# Fitting a nanobody to a trigger factor C-terminal domain

The nanobody in this tutorial covers a mostly helical surface on a trigger factor C-terminal domain-containing protein from the Parcubacteria group. The surface combines a hydrophobic patch, rich in leucine and phenylalanine, with charged and polar side chains.

Target sequence: MEDVIATYVAELLTKAGIDALPEEFKKDYLQKLRAEVEQRLGIMALGELDEDGLKKFEQIMRENETPDQKMLLEFFNKEIPDFEAKVKKTLAQFSEEFLSSAAKLMDLKKAE

Starting nanobody: DVQLVESGGGLVQPGGSLRLSCAYSGSLGVLSPLDWYRQAPGKERELVAGIITLILSSADSTNYADSVKGRFTISRDSAKNTVYLQMNSLKPEDTAVYYCNAKLWNFLVVGNYWGQGTQVTVSS

Every structure and effect described here is predicted, and none rests on a binding measurement. Residues are numbered sequentially along each chain, without an antibody numbering scheme.

At the start, the binder's CDR3 lays W105 and F107 on the hydrophobic patch, while its D35 and R45 form salt bridges with target R62 and E65, respectively. Each variant is built from and compared with the working design, the best one so far.

## I51P

What does proline do at binder position 51, in CDR2?

Result: Predicted binding is weaker, so I51 stays. The isoleucine only grazes target R62, yet the variant cannot be placed reliably on the target. Proline restricts the backbone and lacks an amide hydrogen, so it may distort the base of the loop.

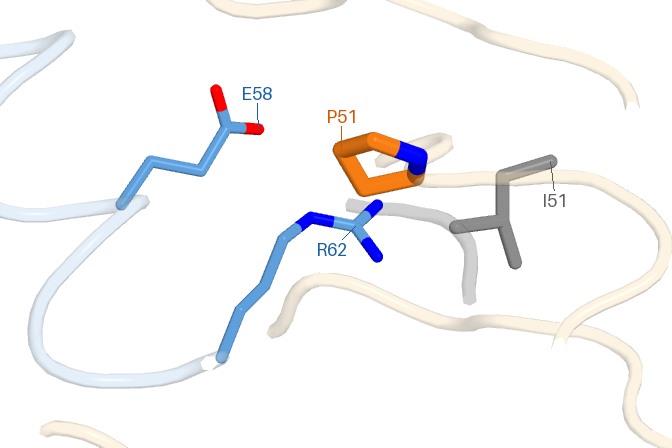
I51P, with the old side chain in gray, the new one in orange, and target E58 and R62 in blue. Throughout, dashed lines are the polar contacts of just the one model drawn; the text follows the consensus of the predictions, so the two can differ.

## I52Q

How does glutamine fare at the next CDR2 position?

Result: The calculation disfavors it, and I52 remains. Isoleucine rests against target E58 and R62, whereas the variant has no dependable binding geometry. A longer, more flexible side chain may fit poorly here.

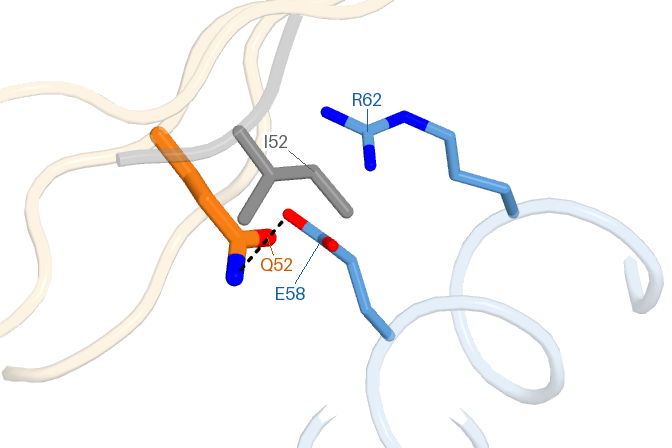
I52Q beside target E58 and R62.

## L108N

What happens when L108, in the binder's CDR3, becomes asparagine?

Result: Binding is predicted to weaken, and the change is dropped. Leucine lies against target Q69 and L73, but with asparagine the binder's placement is uncertain. A polar amide is probably a poor substitute for that nonpolar packing.

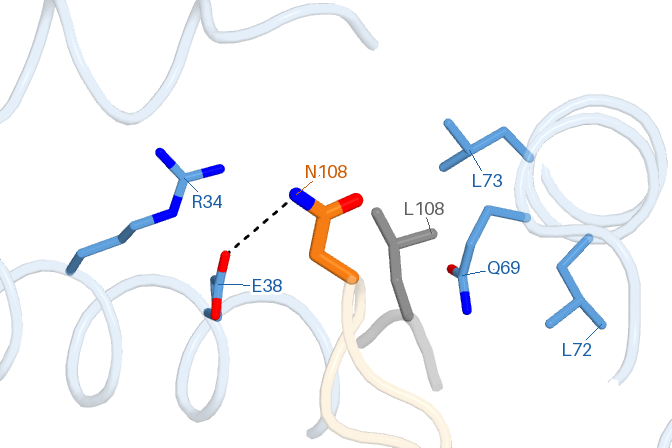
L108N with target residues including Q69, L72 and L73.

## L108A

And if the same leucine becomes alanine?

Result: This too is disfavored, so L108 stays. No trustworthy arrangement of the complex emerges. Alanine is nonpolar but short, which suggests that reaching target Q69 and L73 also takes bulk.

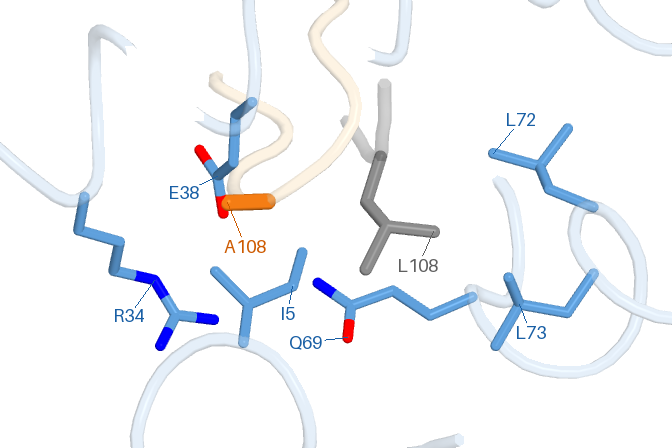
L108A laid onto the earlier design's pose, near target Q69, L72 and L73.

## F107V

How does valine compare with phenylalanine at CDR3 position 107?

Result: Predicted binding is weaker, and F107 is retained. Its ring nestles among target I5, E38, L41, G42, A45, F76 and F83. The variant has no convincing position on the target, plausibly because valine is too small to fill that hollow.

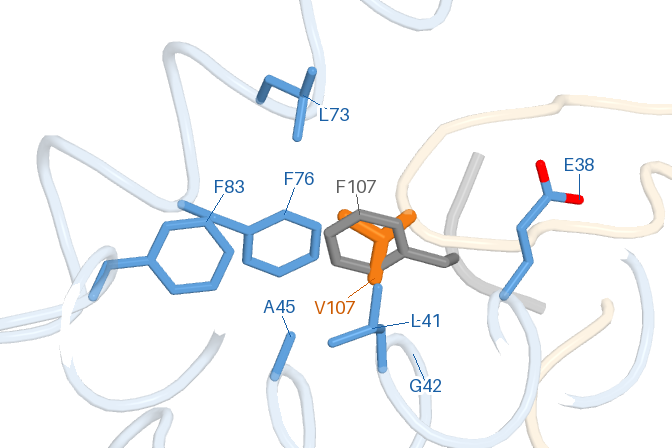
F107V among target residues including L41, A45, F76 and F83.

## N106R

What follows from putting arginine at CDR3 position 106?

Result: Predicted binding is stronger, and N106R enters the working design. Asparagine merely brushes target E38 and Q39, while the longer, positive arginine forms a salt bridge with E38. Elsewhere, binder N63 gains a hydrogen bond to target R62, and binder L108 meets target L72 and F76. Binder F107 loses contact with target E38, G42 and A45, so the gain may reflect a wider resettling as well as charge pairing.

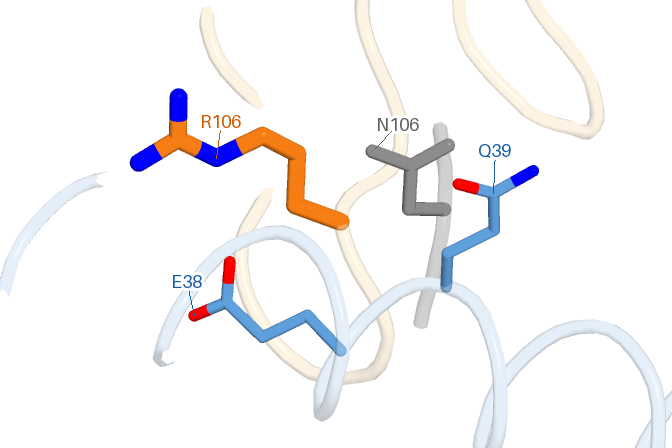
N106R with target E38 and Q39.

## P33L

In CDR1, what is the effect of exchanging P33 for leucine?

Result: The calculation favors the change, which is carried forward. Proline contacts target M61, and leucine reaches both M61 and R62, probably covering this helix more fully. Binder K103 gains hydrogen bonds to the target backbone at M61 and N64, and binder I55 meets target I43. In exchange, binder I52, L56 and S61 lose contacts with target R62, L46 and E58, respectively.

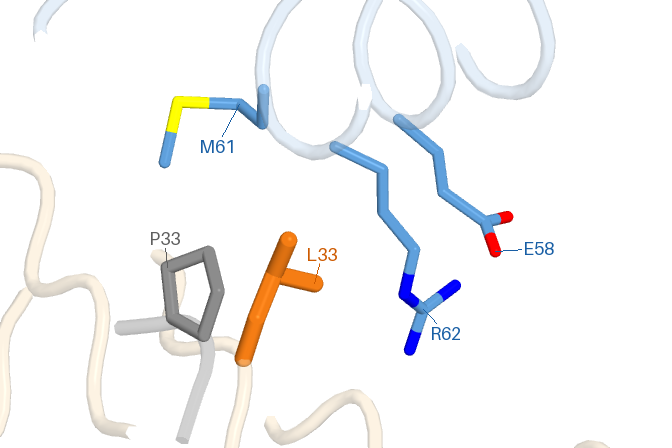
P33L next to target E58, M61 and R62.

## I55L

Does it matter whether CDR2 position 55 holds isoleucine or leucine?

Result: Predicted binding is about the same, so I55 stays. Isoleucine touches target Q39 and I43, and leucine keeps only Q39. The contact with I43 from this position appears dispensable.

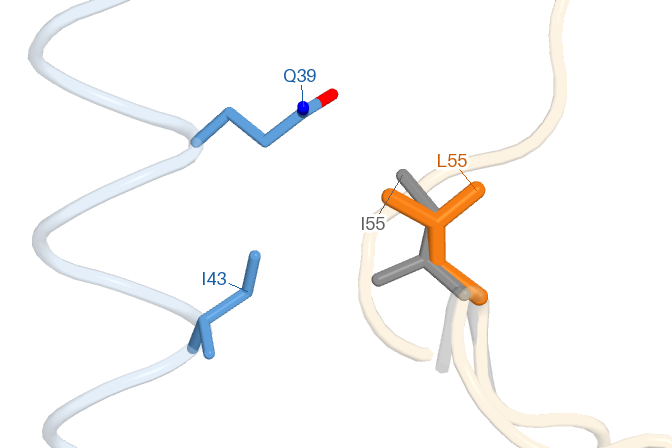
I55L with target Q39 and I43.

## R106K

What if lysine replaces the arginine now at CDR3 position 106?

Result: The calculation has no clear preference, and R106 remains. In the current working design, arginine only skims target E38, and lysine similarly skims E38 and Q39. The earlier salt bridge is thus not a fixed feature, and either long, positive side chain seems to serve.

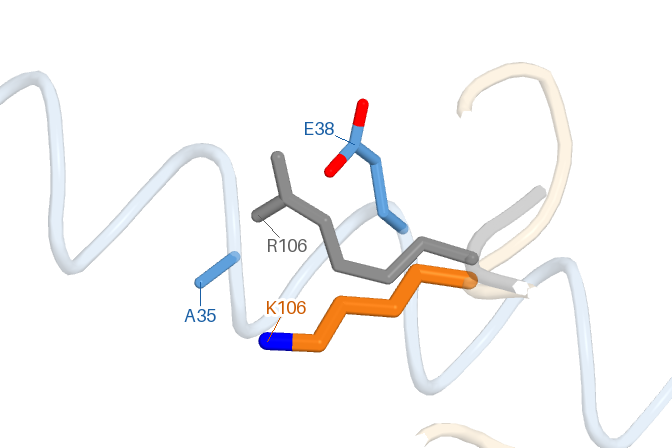
R106K near target A35 and E38.

## I52T

Back in CDR2, how does threonine fare at position 52?

Result: Binding is predicted to be stronger, and the working design takes on I52T. Both residues lie against target E58, while binder L108 gains contacts with target E2 and I5. Unlike glutamine, threonine keeps isoleucine's branch next to the backbone, and its smaller, more polar side chain may suit these charged surroundings. The local contacts alone do not explain the gain.

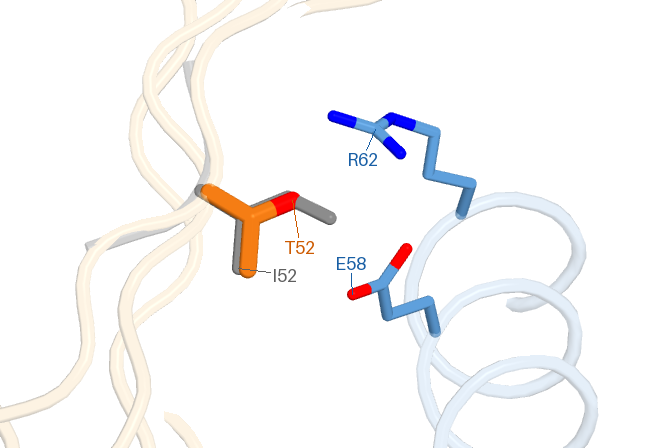
I52T beside target E58 and R62.

## I55L alongside T52

With T52 now in the same binder loop, what does I55L do?

Result: Predicted binding is again essentially unchanged, and I55 is kept. Leucine still holds target Q39 and gives up I43. A new contact between binder F107 and target L73 brings no evident net benefit.

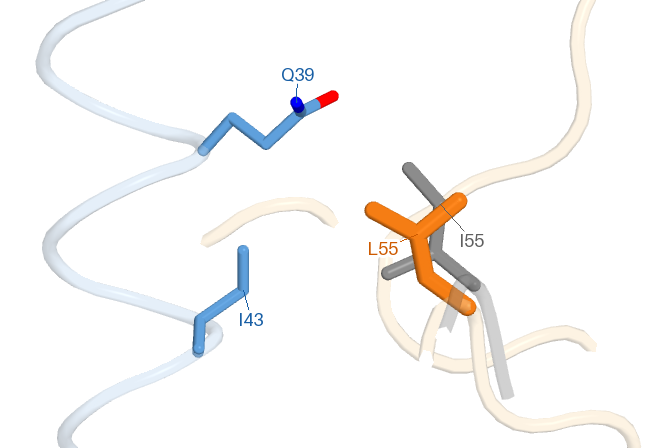
I55L shown with target Q39 and I43.

## L104V

What comes of shortening L104, in CDR3, to valine?

Result: The variant is neither favored nor disfavored, so L104 stays. Neither side chain touches the target consistently, which may explain the tolerance. Contacts elsewhere do shift: binder L31 gains target M61, binder F107 loses target I5 and G42, and binder L108 loses target E2.

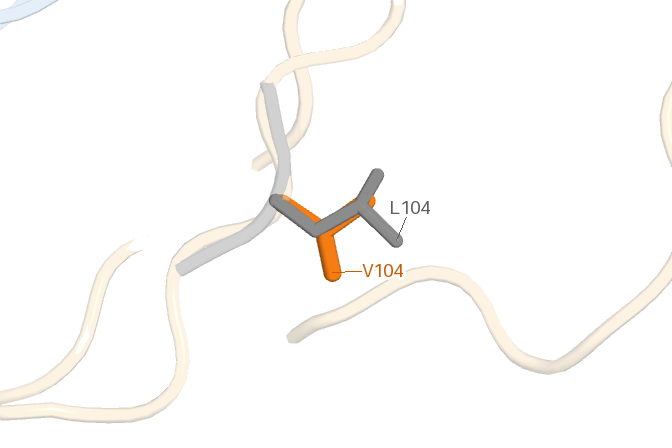
L104V, with no target residue close enough to be drawn.

## L31Y

How does the interface respond to tyrosine at CDR1 position 31?

Result: Predicted binding weakens, and L31 remains. Leucine sits against target L46 and F57, and tyrosine keeps these while adding E58 and M61. Binder K103 also gains target E65, but binder T52 loses target E58, and binder L108 loses target E2 and I5. The larger, more polar side chain may nudge the other loops out of place.

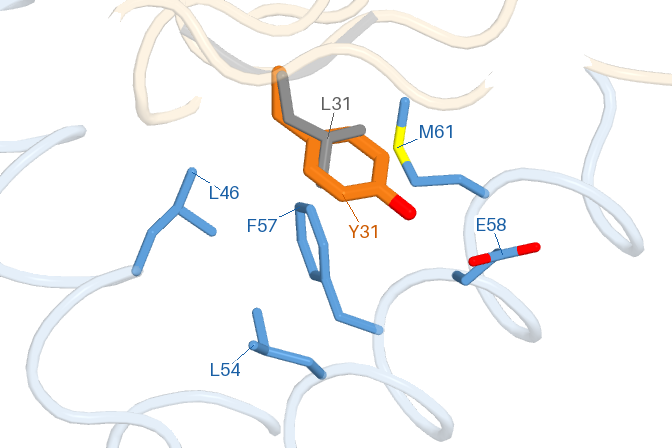
L31Y among target L46, L54, F57, E58 and M61.

## L31R

What about arginine at that position?

Result: Predicted binding is far weaker, so L31 again stays. Arginine retains target L46 and F57, and adds a hydrogen bond to the L54 backbone and a salt bridge with E58. Meanwhile, binder K103 loses its hydrogen bond to target M61, and binder L108 loses target E2 and I5. The cost of pressing a charge against a hydrophobic surface probably outweighs the new polar contacts.

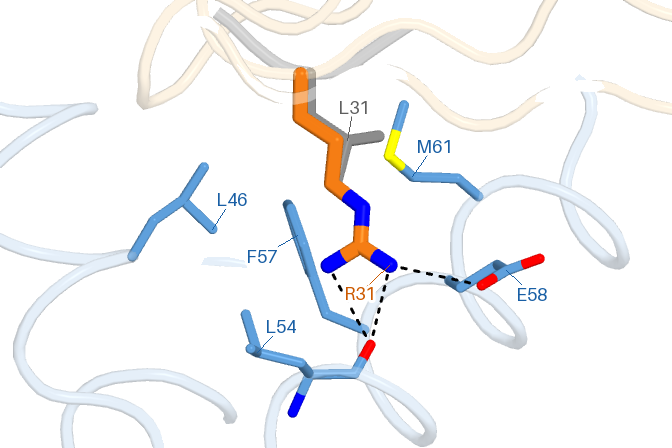
L31R among target L46, L54, F57, E58 and M61.

## S57R

What does arginine do in place of S57, in CDR2?

Result: Predicted binding holds about level, and S57 is retained. Serine has no lasting contact with the target, whereas arginine forms a salt bridge with target E51. Such a pair may add little at the rim of an interface, where water competes for both charges.

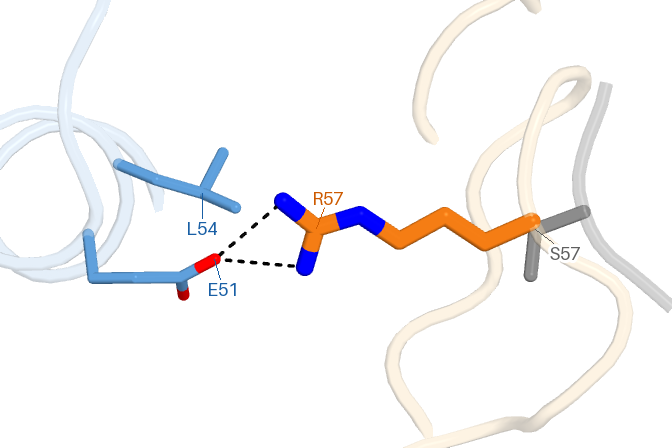
S57R with target E51 and L54.

## V109T

How does threonine compare with the similarly shaped valine at CDR3 position 109?

Result: The calculation rates them about equally, so V109 stays. Valine scarcely reaches target E38, while threonine hydrogen-bonds to it through both backbone and side chain. Binder F107 also picks up target L73. The new hydrogen bonds may simply replace ones made with water.

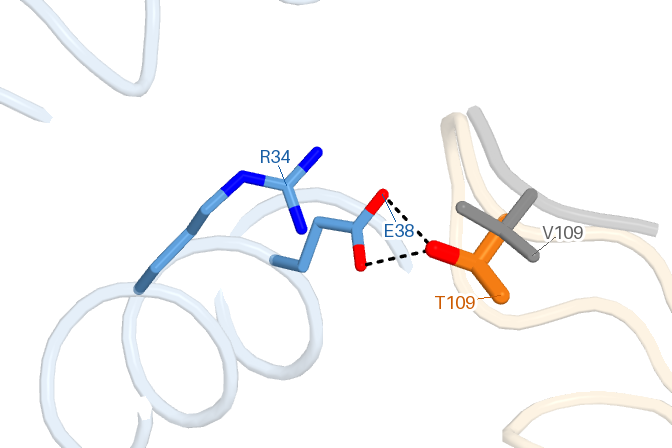
V109T near target R34 and E38.

## The resulting design

The best design overall carries P33L, I52T and N106R, and its predicted binding is far stronger than that of the starting nanobody. Its interface is modelled with confidence.

Final sequence: DVQLVESGGGLVQPGGSLRLSCAYSGSLGVLSLLDWYRQAPGKERELVAGITTLILSSADSTNYADSVKGRFTISRDSAKNTVYLQMNSLKPEDTAVYYCNAKLWRFLVVGNYWGQGTQVTVSS

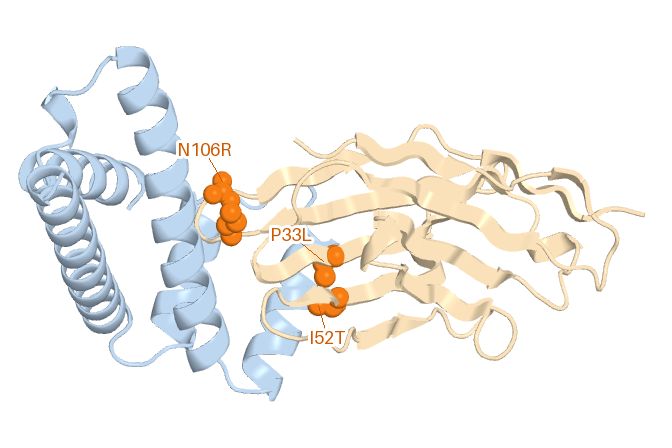
The whole final complex, with the target in pale blue, the binder in pale orange and the changed side chains as orange spheres.

## What this target wants from a binder

The predictions favor large hydrophobic side chains in CDR3. Binder W105, never varied, covers target G42, L46, F57, M61 and F76. Binder F107 sits among target I5, E38, L41, G42 and F83, and binder L108 reaches target M1, E2, I5 and Q69. In CDR1, leucine is favored at position 31, against target L46 and F57, and at position 33, against target M61 and R62.

Around this core, the calculation prefers a compact threonine at binder position 52, facing target E58. It accepts arginine or lysine at position 106, although the final arginine rests on target A35 without its earlier salt bridge. Binder D35 pairs with target R62, and binder K103 and N112 hydrogen-bond to the target backbone, though no variant tests these positions.

The predictions argue against shrinking binder F107 or L108, and against proline at 51, glutamine at 52, asparagine at 108, and tyrosine or especially arginine at 31. Extra polar contacts from positions 57 and 109 leave predicted binding about the same, so a new contact is best judged by its effect on the whole interface.